# Minibinder variants against an Actinopolymorpha pittospori GNAT-like domain

The starting design was a 65-residue minibinder that lay with its fourth strand along the GNAT-like C-terminal domain-containing protein from Actinopolymorpha pittospori. All structures and outcomes here were computed by a predictive model, and none was checked experimentally.

Target sequence (possibly one domain of the protein): MGAEMEWSRQVTGISGLDATWGMPRVFRGVTYRLGRLAFDRQRPRSGPPDHPILPLGHSGLNTHVPSDGGPLEPAACDNSFSTALEFFPNRFPEQVVAFGCHSWLMDEQLATYLPKTSNILRFQGRFETFTDREQADWAPLENLFHRRYEGKNVSTELLDELPQDSTLQRAIVRHLRGGGHWYNQTGWILI

Starting design: MKKEYYASFRFDGDEYIIYFVEDDYGDLKFELYDEDGNDLMYQYVDSIDDYSKDDLIELFKEALR

Predicted complex (target, then binder):
């Protein structure tokens, strides 16, 4: 499961229609690829009801980072956000007031291992990140290492098999080897 | 990853191609491409039969407007 799949699954549970036969997929909505980033019109959620991302009566866009889109170059991300601000208001009536992102790429623990100038930390730094989080060791394993995982504890044997050619790969493995976990976190940008 | 041609359609003078995709984790989606090969958008599904061909084409046409 990729980051955008997990994000979509997390944010589509808005009504009892998700519990009806064959209806959950219609509420997931189309995800638009706008350059390096992709967006859908589902309202971002970030934890309990007393932890709102968006003001009542306003709309936001869920931001996705497709794993097959190459580096998170700052200029490419700028381009995607700018394109989204032009694309959605011209096609849909709702006012867009925020970008949300729910992903392992938003995990604040990455700052312990990566340089401040890394593309990932620059991307993360665009958002105001909430501290609410959910364990998601599967996410970097599937998205960075392309290893299928179903939420199991990560064994030393598995870690010995993972490549460590990049700073990010080494960060993921080092943290897990030390008994730590990786998490999905939610961030938002007020427009 | 398995990716197979599903349908084509014309909209506003342009040609579009829909592929049915099963990724490496078994998740299923329809991906929409333009005739230049750009990946424009996608819709996750639980089964290839979640949409009739016509309903899927209309979904993407509305998304292209």
């Amino acid at each position: 499961m990729g980051a955008e799949m997990e994000w979509s699954r997390q944010v589509t549970g808005i009504s009892g229609l998700d519990a009806t036969w064959g209806m959950p997929r219609v509420f997931r909505g189309v995800t638009y690829r706008l350059g390096r980033l992709a967006f859908d019109r589902q309202r971002p959620r970030s934890g309990p009801p007393d932890h709102p991302i968006l003001p009542l009566g306003h709309s936001g866009l869920n931001t996705h980072v497709p794993s097959d889109g190459g580096p998170l170059e700052p200029a490419a991300c700028d381009n995607s956000f700018s394109t989204a601000l032009e694309f959605f208001p011209n096609r849909f009536p709702e006012q867009v007031v925020a970008f949300g992102c729910h992903s392992w790429l938003m995990d604040e623990q990455l700052a312990t291992y990566l340089p401040k100038t890394s593309n990932i930390l620059r991307f993360q730094g665009r958002f105001e990140t909430f501290t609410d989080r959910e364990q998601a060791d599967w996410a970097p394993l599937e998205n960075l290492f392309h290893r299928r995982y179903e939420g199991k504890n990560v064994s030393t044997e598995l870690l010995d098999e993972l490549p460590q050619d990049s700073t990010l790969q080494r960060a993921i493995v080092r943290h897990l080897r030390g008994g730590g976990h990786w998490y999905n976190q939610t961030g938002w940008i007020l427009i | 990853m398995k990716k197979e041609y599903y349908a084509s359609f014309r909209f506003d003078g342009d040609e579009y191609i829909i592929y049915f995709v099963e990724d490496d984790y078994g998740d299923l989606k329809f991906e929409l491409y333009d005739e230049d090969g750009n990946d424009l958008m996608y819709q996750y599904v639980d089964s290839i039969d979640d949409y009739s061909k016509d309903d899927l084409i209309e979904l993407f046409k509305e998304a292209l407007r």

Binder L40 and Y42 formed backbone hydrogen bonds with target strand residues R33 and T31. Binder M41, with L59 and A63 from the helix, covered a hydrophobic patch at target V30 and Y32. In the binder's loops, D39 formed a salt bridge with target R33, Y25 rested against target E142, and R65 hydrogen-bonded through its backbone to target R91.

Every change below is to the binder. Each variant was built on the current lead, initially the starting design, and compared with it.

## 1. D24Y and Y25R

Versus the starting design, D24Y with Y25R was predicted to bind better. Loop residue D24 had only grazed target R148, whereas the tyrosine lay against target H146. The new arginine kept the contact with target E142, added a salt bridge to it and reached target W138. The pose shifted, bringing binder D46 into a salt bridge with target R25 and binder D50 against target V26.

A positive charge plausibly suited this glutamate, but neither change was tested alone. Both were carried forward.

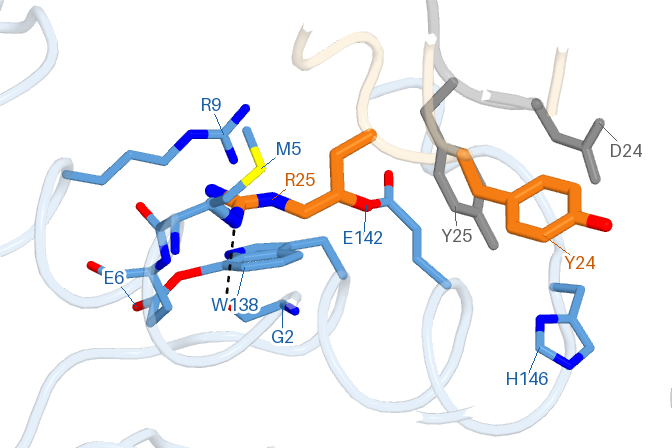
Close-up of Y25R and D24Y, with old side chains in gray, new ones in orange and target residues, including W138, E142 and H146, in blue. In every panel, a dashed line is a polar contact in that particular model; some don't hold up in repeat predictions, and the text doesn't count them.

## 2. K29Q and Y51H

Per the model, binding weakened after K29Q and Y51H. Position 29, in the third strand, made no lasting target contact as either residue. Loop residue Y51 had packed against target V26, which histidine hardly reached in the shifted pose. A smaller, more polar ring may have covered the valine poorly, though K29Q could also have contributed. Both changes were dropped.

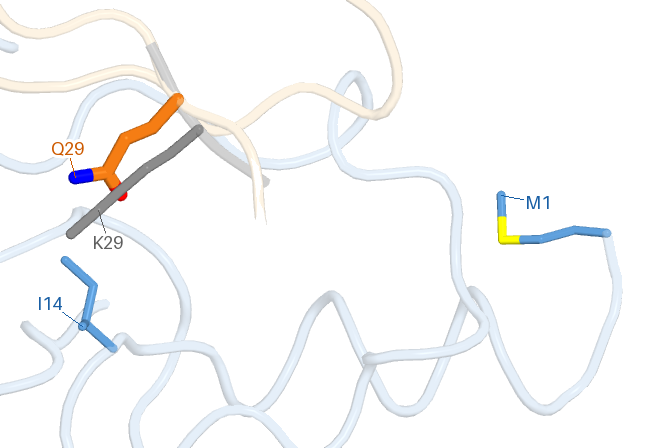
Close-up of K29Q with target M1 and I14.

## 3. Y42S

Y42S appeared to leave modeled binding about the same. Serine kept the backbone hydrogen bond to target T31 but lost the ring's packing there. The pose moved, and binder Q43 lost its contacts with target G29 and V30. Strand pairing, which uses the main chain, may have mattered more than the tyrosine ring. The current lead was retained.

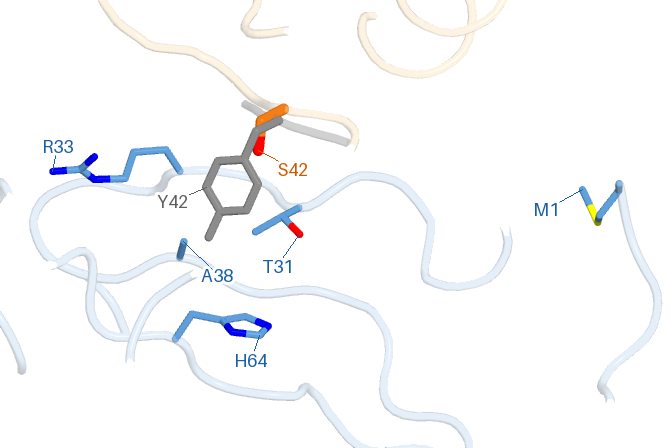
Close-up of Y42S with target residues including T31, R33, A38 and H64.

## 4. L40Y

L40Y reduced predicted affinity. Leucine in the fourth strand had bonded to target R33 through its backbone, and with tyrosine the model could not place the binder reliably. That left no contacts to interpret, although the ring may have disturbed the binder's own packing. Leucine stayed.

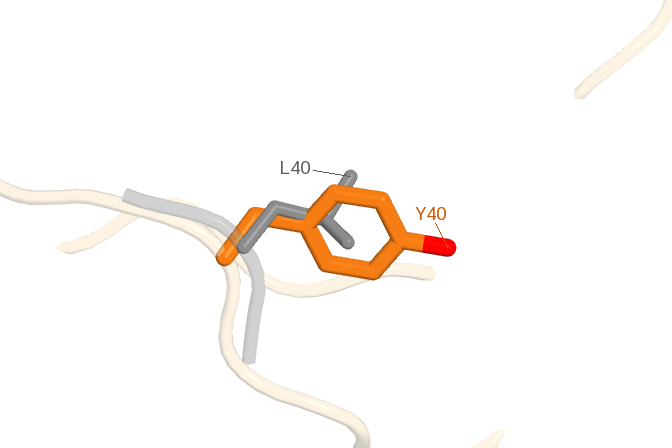
Close-up of L40Y, with no target residue near enough to be drawn.

## 5. Y42W

Against the current lead, Y42W was expected to bind better. Tryptophan preserved the backbone bond and packing at target T31 and extended to target R33 and A38, while binder D39 lost its packing on that arginine. Since serine had cost little here, the larger ring probably gained by covering surface that tyrosine had missed. This variant became the current lead.

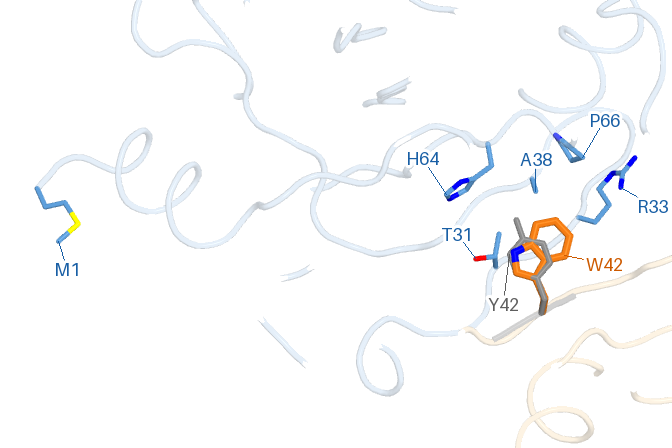
Close-up of Y42W with target residues including T31, R33, A38 and H64.

## 6. Y44E

Computed binding rose after Y44E. Tyrosine at this fourth-strand position had simply leaned on target R25. Glutamate kept that contact and formed salt bridges with target R25 and R28. The two arginines likely preferred a compact polar partner to an aromatic ring. The change was kept.

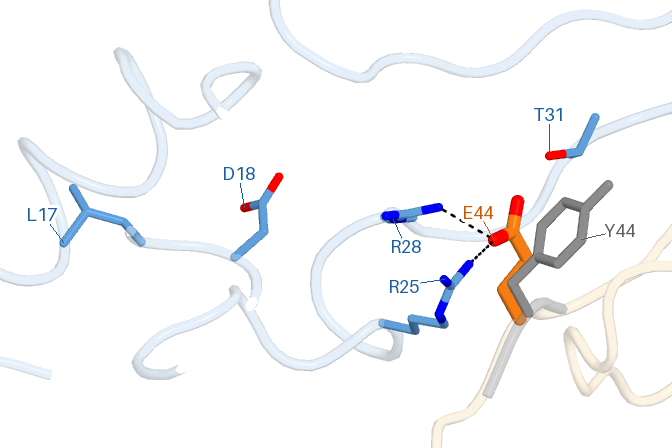
Close-up of Y44E with target residues including R25, R28 and T31.

## 7. Y24V

In the model, Y24V left binding essentially unaffected. Tyrosine had packed on target H146 and made a backbone hydrogen bond to target R148, whereas valine touched target E142 instead. The loop seemed able to trade one modest set of contacts for another, so a ring was apparently not essential. The current lead kept Y24.

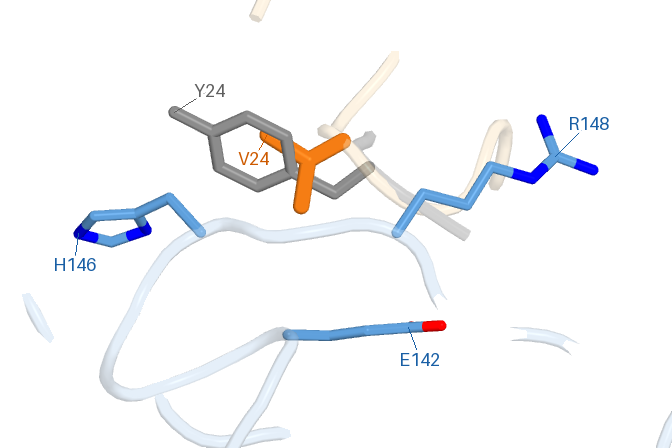
Close-up of Y24V with target E142, H146 and R148.

## 8. M41V and Y51W

M41V with Y51W lowered predicted affinity. Methionine had spanned target V30 and Y32, but the shorter valine reached only Y32. Despite its size, tryptophan at 51 only brushed target V26. The pose shifted and binder Q43 picked up target V30. Thinner hydrophobic coverage at either site could explain the loss, and neither change was kept.

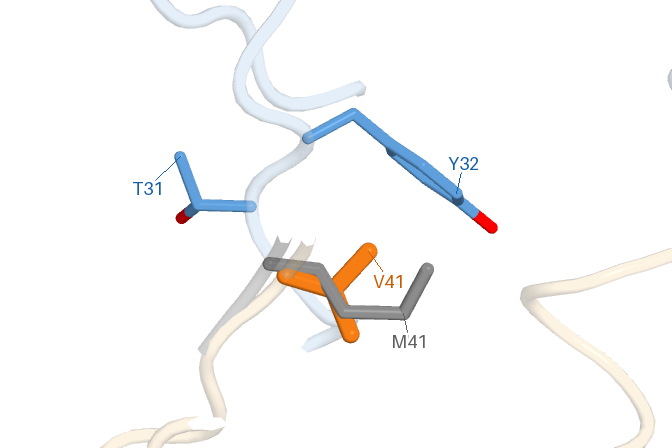
Close-up of M41V, with the old binder laid onto the new pose beside target T31 and Y32.

## 9. M41S and W42A

Compared with the current lead, M41S with W42A was predicted to bind far worse. No dependable pose emerged. Methionine had covered target V30 and Y32, and tryptophan target T31 and A38, so shrinking both probably stripped the central strand of much of its packing. The individual costs could not be separated, and the pair was discarded.

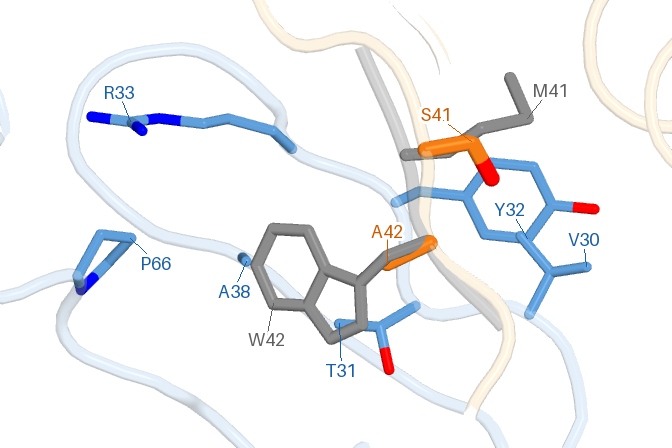
Close-up of W42A and M41S, laid onto the earlier design's pose, with target residues including V30, T31, Y32 and A38.

## 10. D27Y and L40S

Modeled binding fell steeply after D27Y and L40S. In the third strand, D27 had formed a salt bridge with target R25, which tyrosine replaced with packing alone. Serine at 40 kept the backbone bond to target R33, and binder A63 gained one to target R91. The lost charge pair, the loss of leucine's support for the fold, or both may have been responsible. The current lead stood.

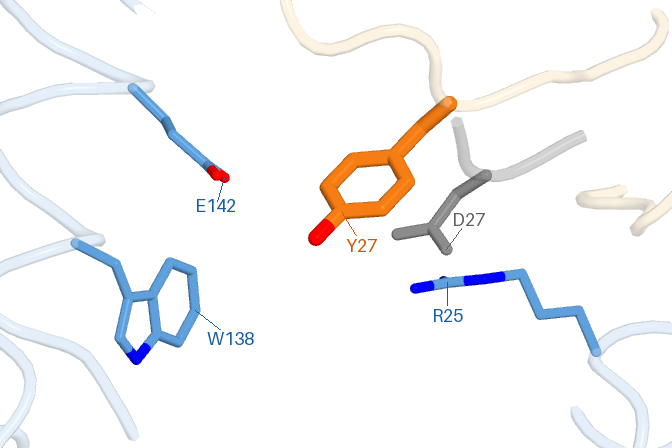
Close-up of D27Y with target R25, W138 and E142.

## 11. L40F

L40F appeared to impair binding severely in the prediction. The backbone bond to target R33 survived. Binder A63 gained a backbone bond to target R91, while binder Y24 lost its bond to target R148. These small differences did not explain so large a drop. Together with L40Y, the result suggested that leucine had a structural role that aromatic rings filled poorly. It was retained.

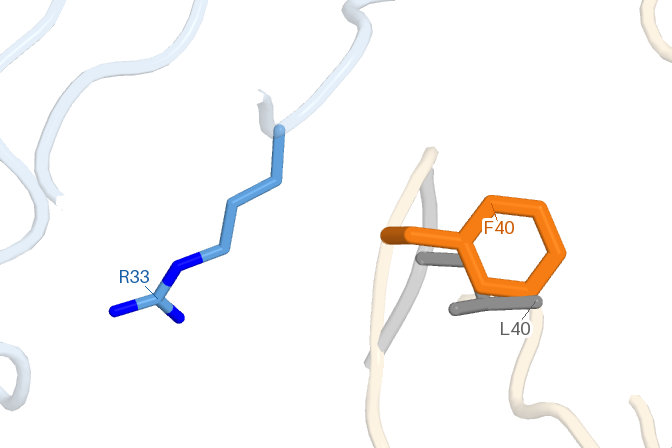
Close-up of L40F with target R33.

## 12. D39H and Q43Y

The D39H and Q43Y variant had lower computed affinity. Histidine exchanged the salt bridge to target R33 for a hydrogen bond. In the fourth strand, Q43 had touched target G29, whereas tyrosine lay on target V26 and V30. The pose shifted, removing binder D27's salt bridge and binder E44's packing at target R25, along with binder Y24's bond to target R148. Those losses may have outweighed the new packing, and both changes were dropped.

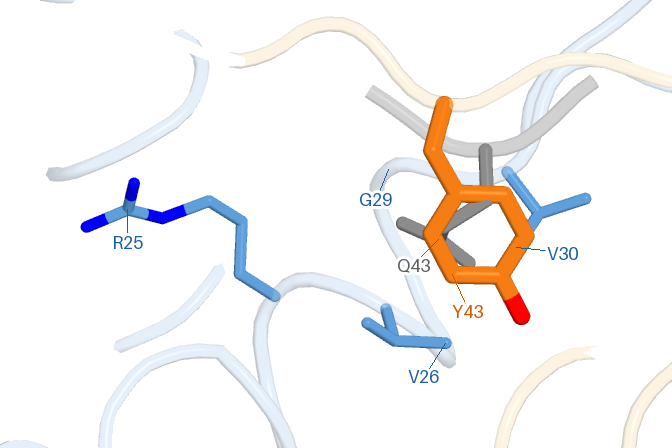
Close-up of Q43Y with target R25, V26, G29 and V30.

## 13. D39Y

D39Y was expected to bind about as well as the current lead. Tyrosine gave up the salt bridge but still packed on target R33 and hydrogen-bonded to it through the backbone. Binder W42 also reached target H64. The negative charge at 39 therefore seemed replaceable. The change was not adopted.

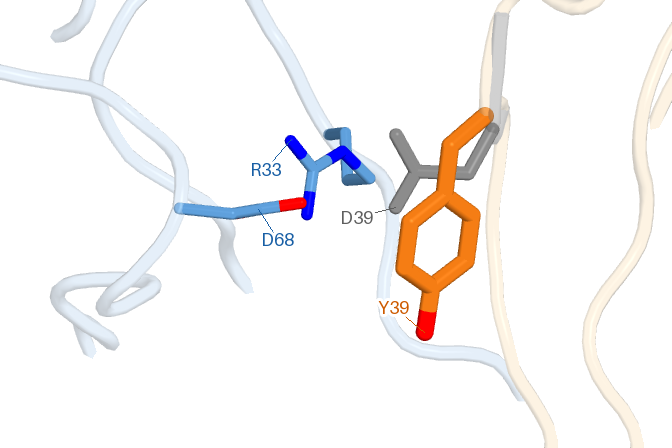
Close-up of D39Y with target R33 and D68.

## 14. E44Q and Y51F

Per the model, binding held roughly level after E44Q and Y51F. Glutamine lost both salt bridges but packed on target R25 and R28 and hydrogen-bonded to the latter. Phenylalanine covered target V26 as tyrosine had. Unless opposing effects cancelled, a neutral polar group sufficed at 44 and the hydroxyl at 51 was dispensable. The current lead was unchanged.

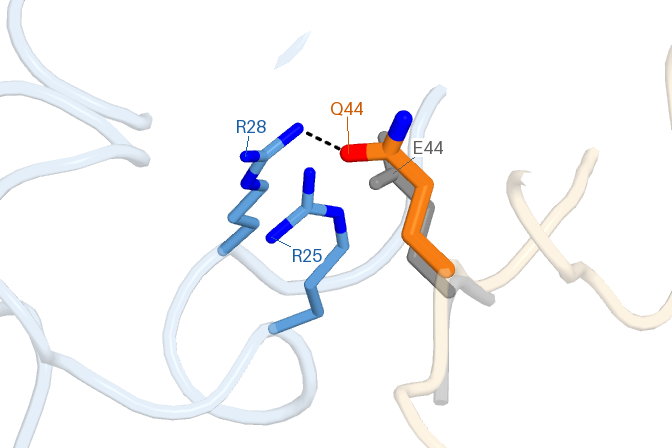
Close-up of E44Q with target R25 and R28.

## 15. D23E and D39N

D23E with D39N appeared to enhance modeled binding. In the second strand, D23 had only skimmed target R148, and glutamate made no persistent contact. Asparagine at 39 lost the salt bridge and scarcely met target R33. Elsewhere, binder W42 gained target H64 and binder A63 made a backbone bond to target R91. Both contacts had also appeared in variants that did not improve, so they did not readily explain the gain. Both changes were kept.

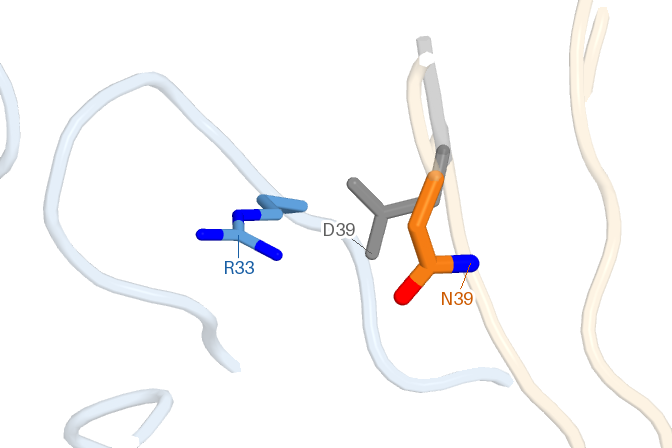
Close-up of D39N with target R33.

## The final design and what the target favored

Variant 15 was the best overall, carrying D23E, D24Y, Y25R, D39N, Y42W and Y44E. It was predicted to bind far better than the starting design, with a confidently modeled interface.

Final design: MKKEYYASFRFDGDEYIIYFVEEYRGDLKFELYDEDGNNLMWQEVDSIDDYSKDDLIELFKEALR

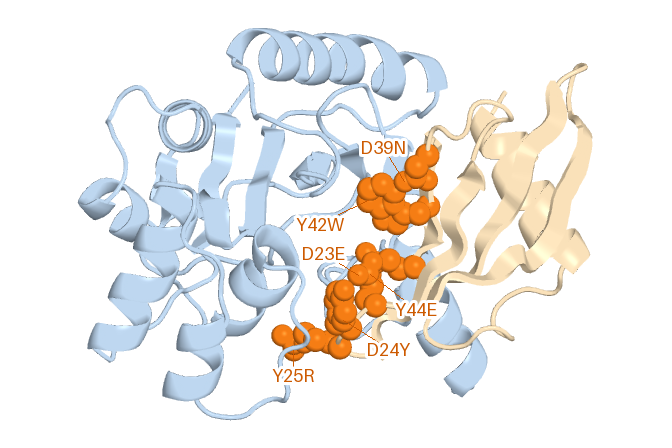
The whole final complex, with the target in pale blue, the binder in pale orange and side chains that differ from the start as orange spheres.

The predictions favored a binder strand paired with target T31 and R33, with leucine at 40, methionine at 41 and tryptophan at 42. Binder M41, L59 and A63 covered the target's V30 and Y32 patch, while tyrosine or phenylalanine at 51 suited target V26.

Around this core, the favored designs met target R25 with binder D27 and D46, and target R25 and R28 with glutamate, or possibly glutamine, at 44. They placed arginine at 25 against target W138 and E142. Positions 24 and 39 were more permissive, and 39 needed no charge.

The clearest thing to avoid was an aromatic residue at 40. Variants that shortened M41, removed the D27 charge, put histidine or tryptophan at 51, or placed tyrosine at 43 were also predicted to bind worse, though each carried a second change that may have contributed.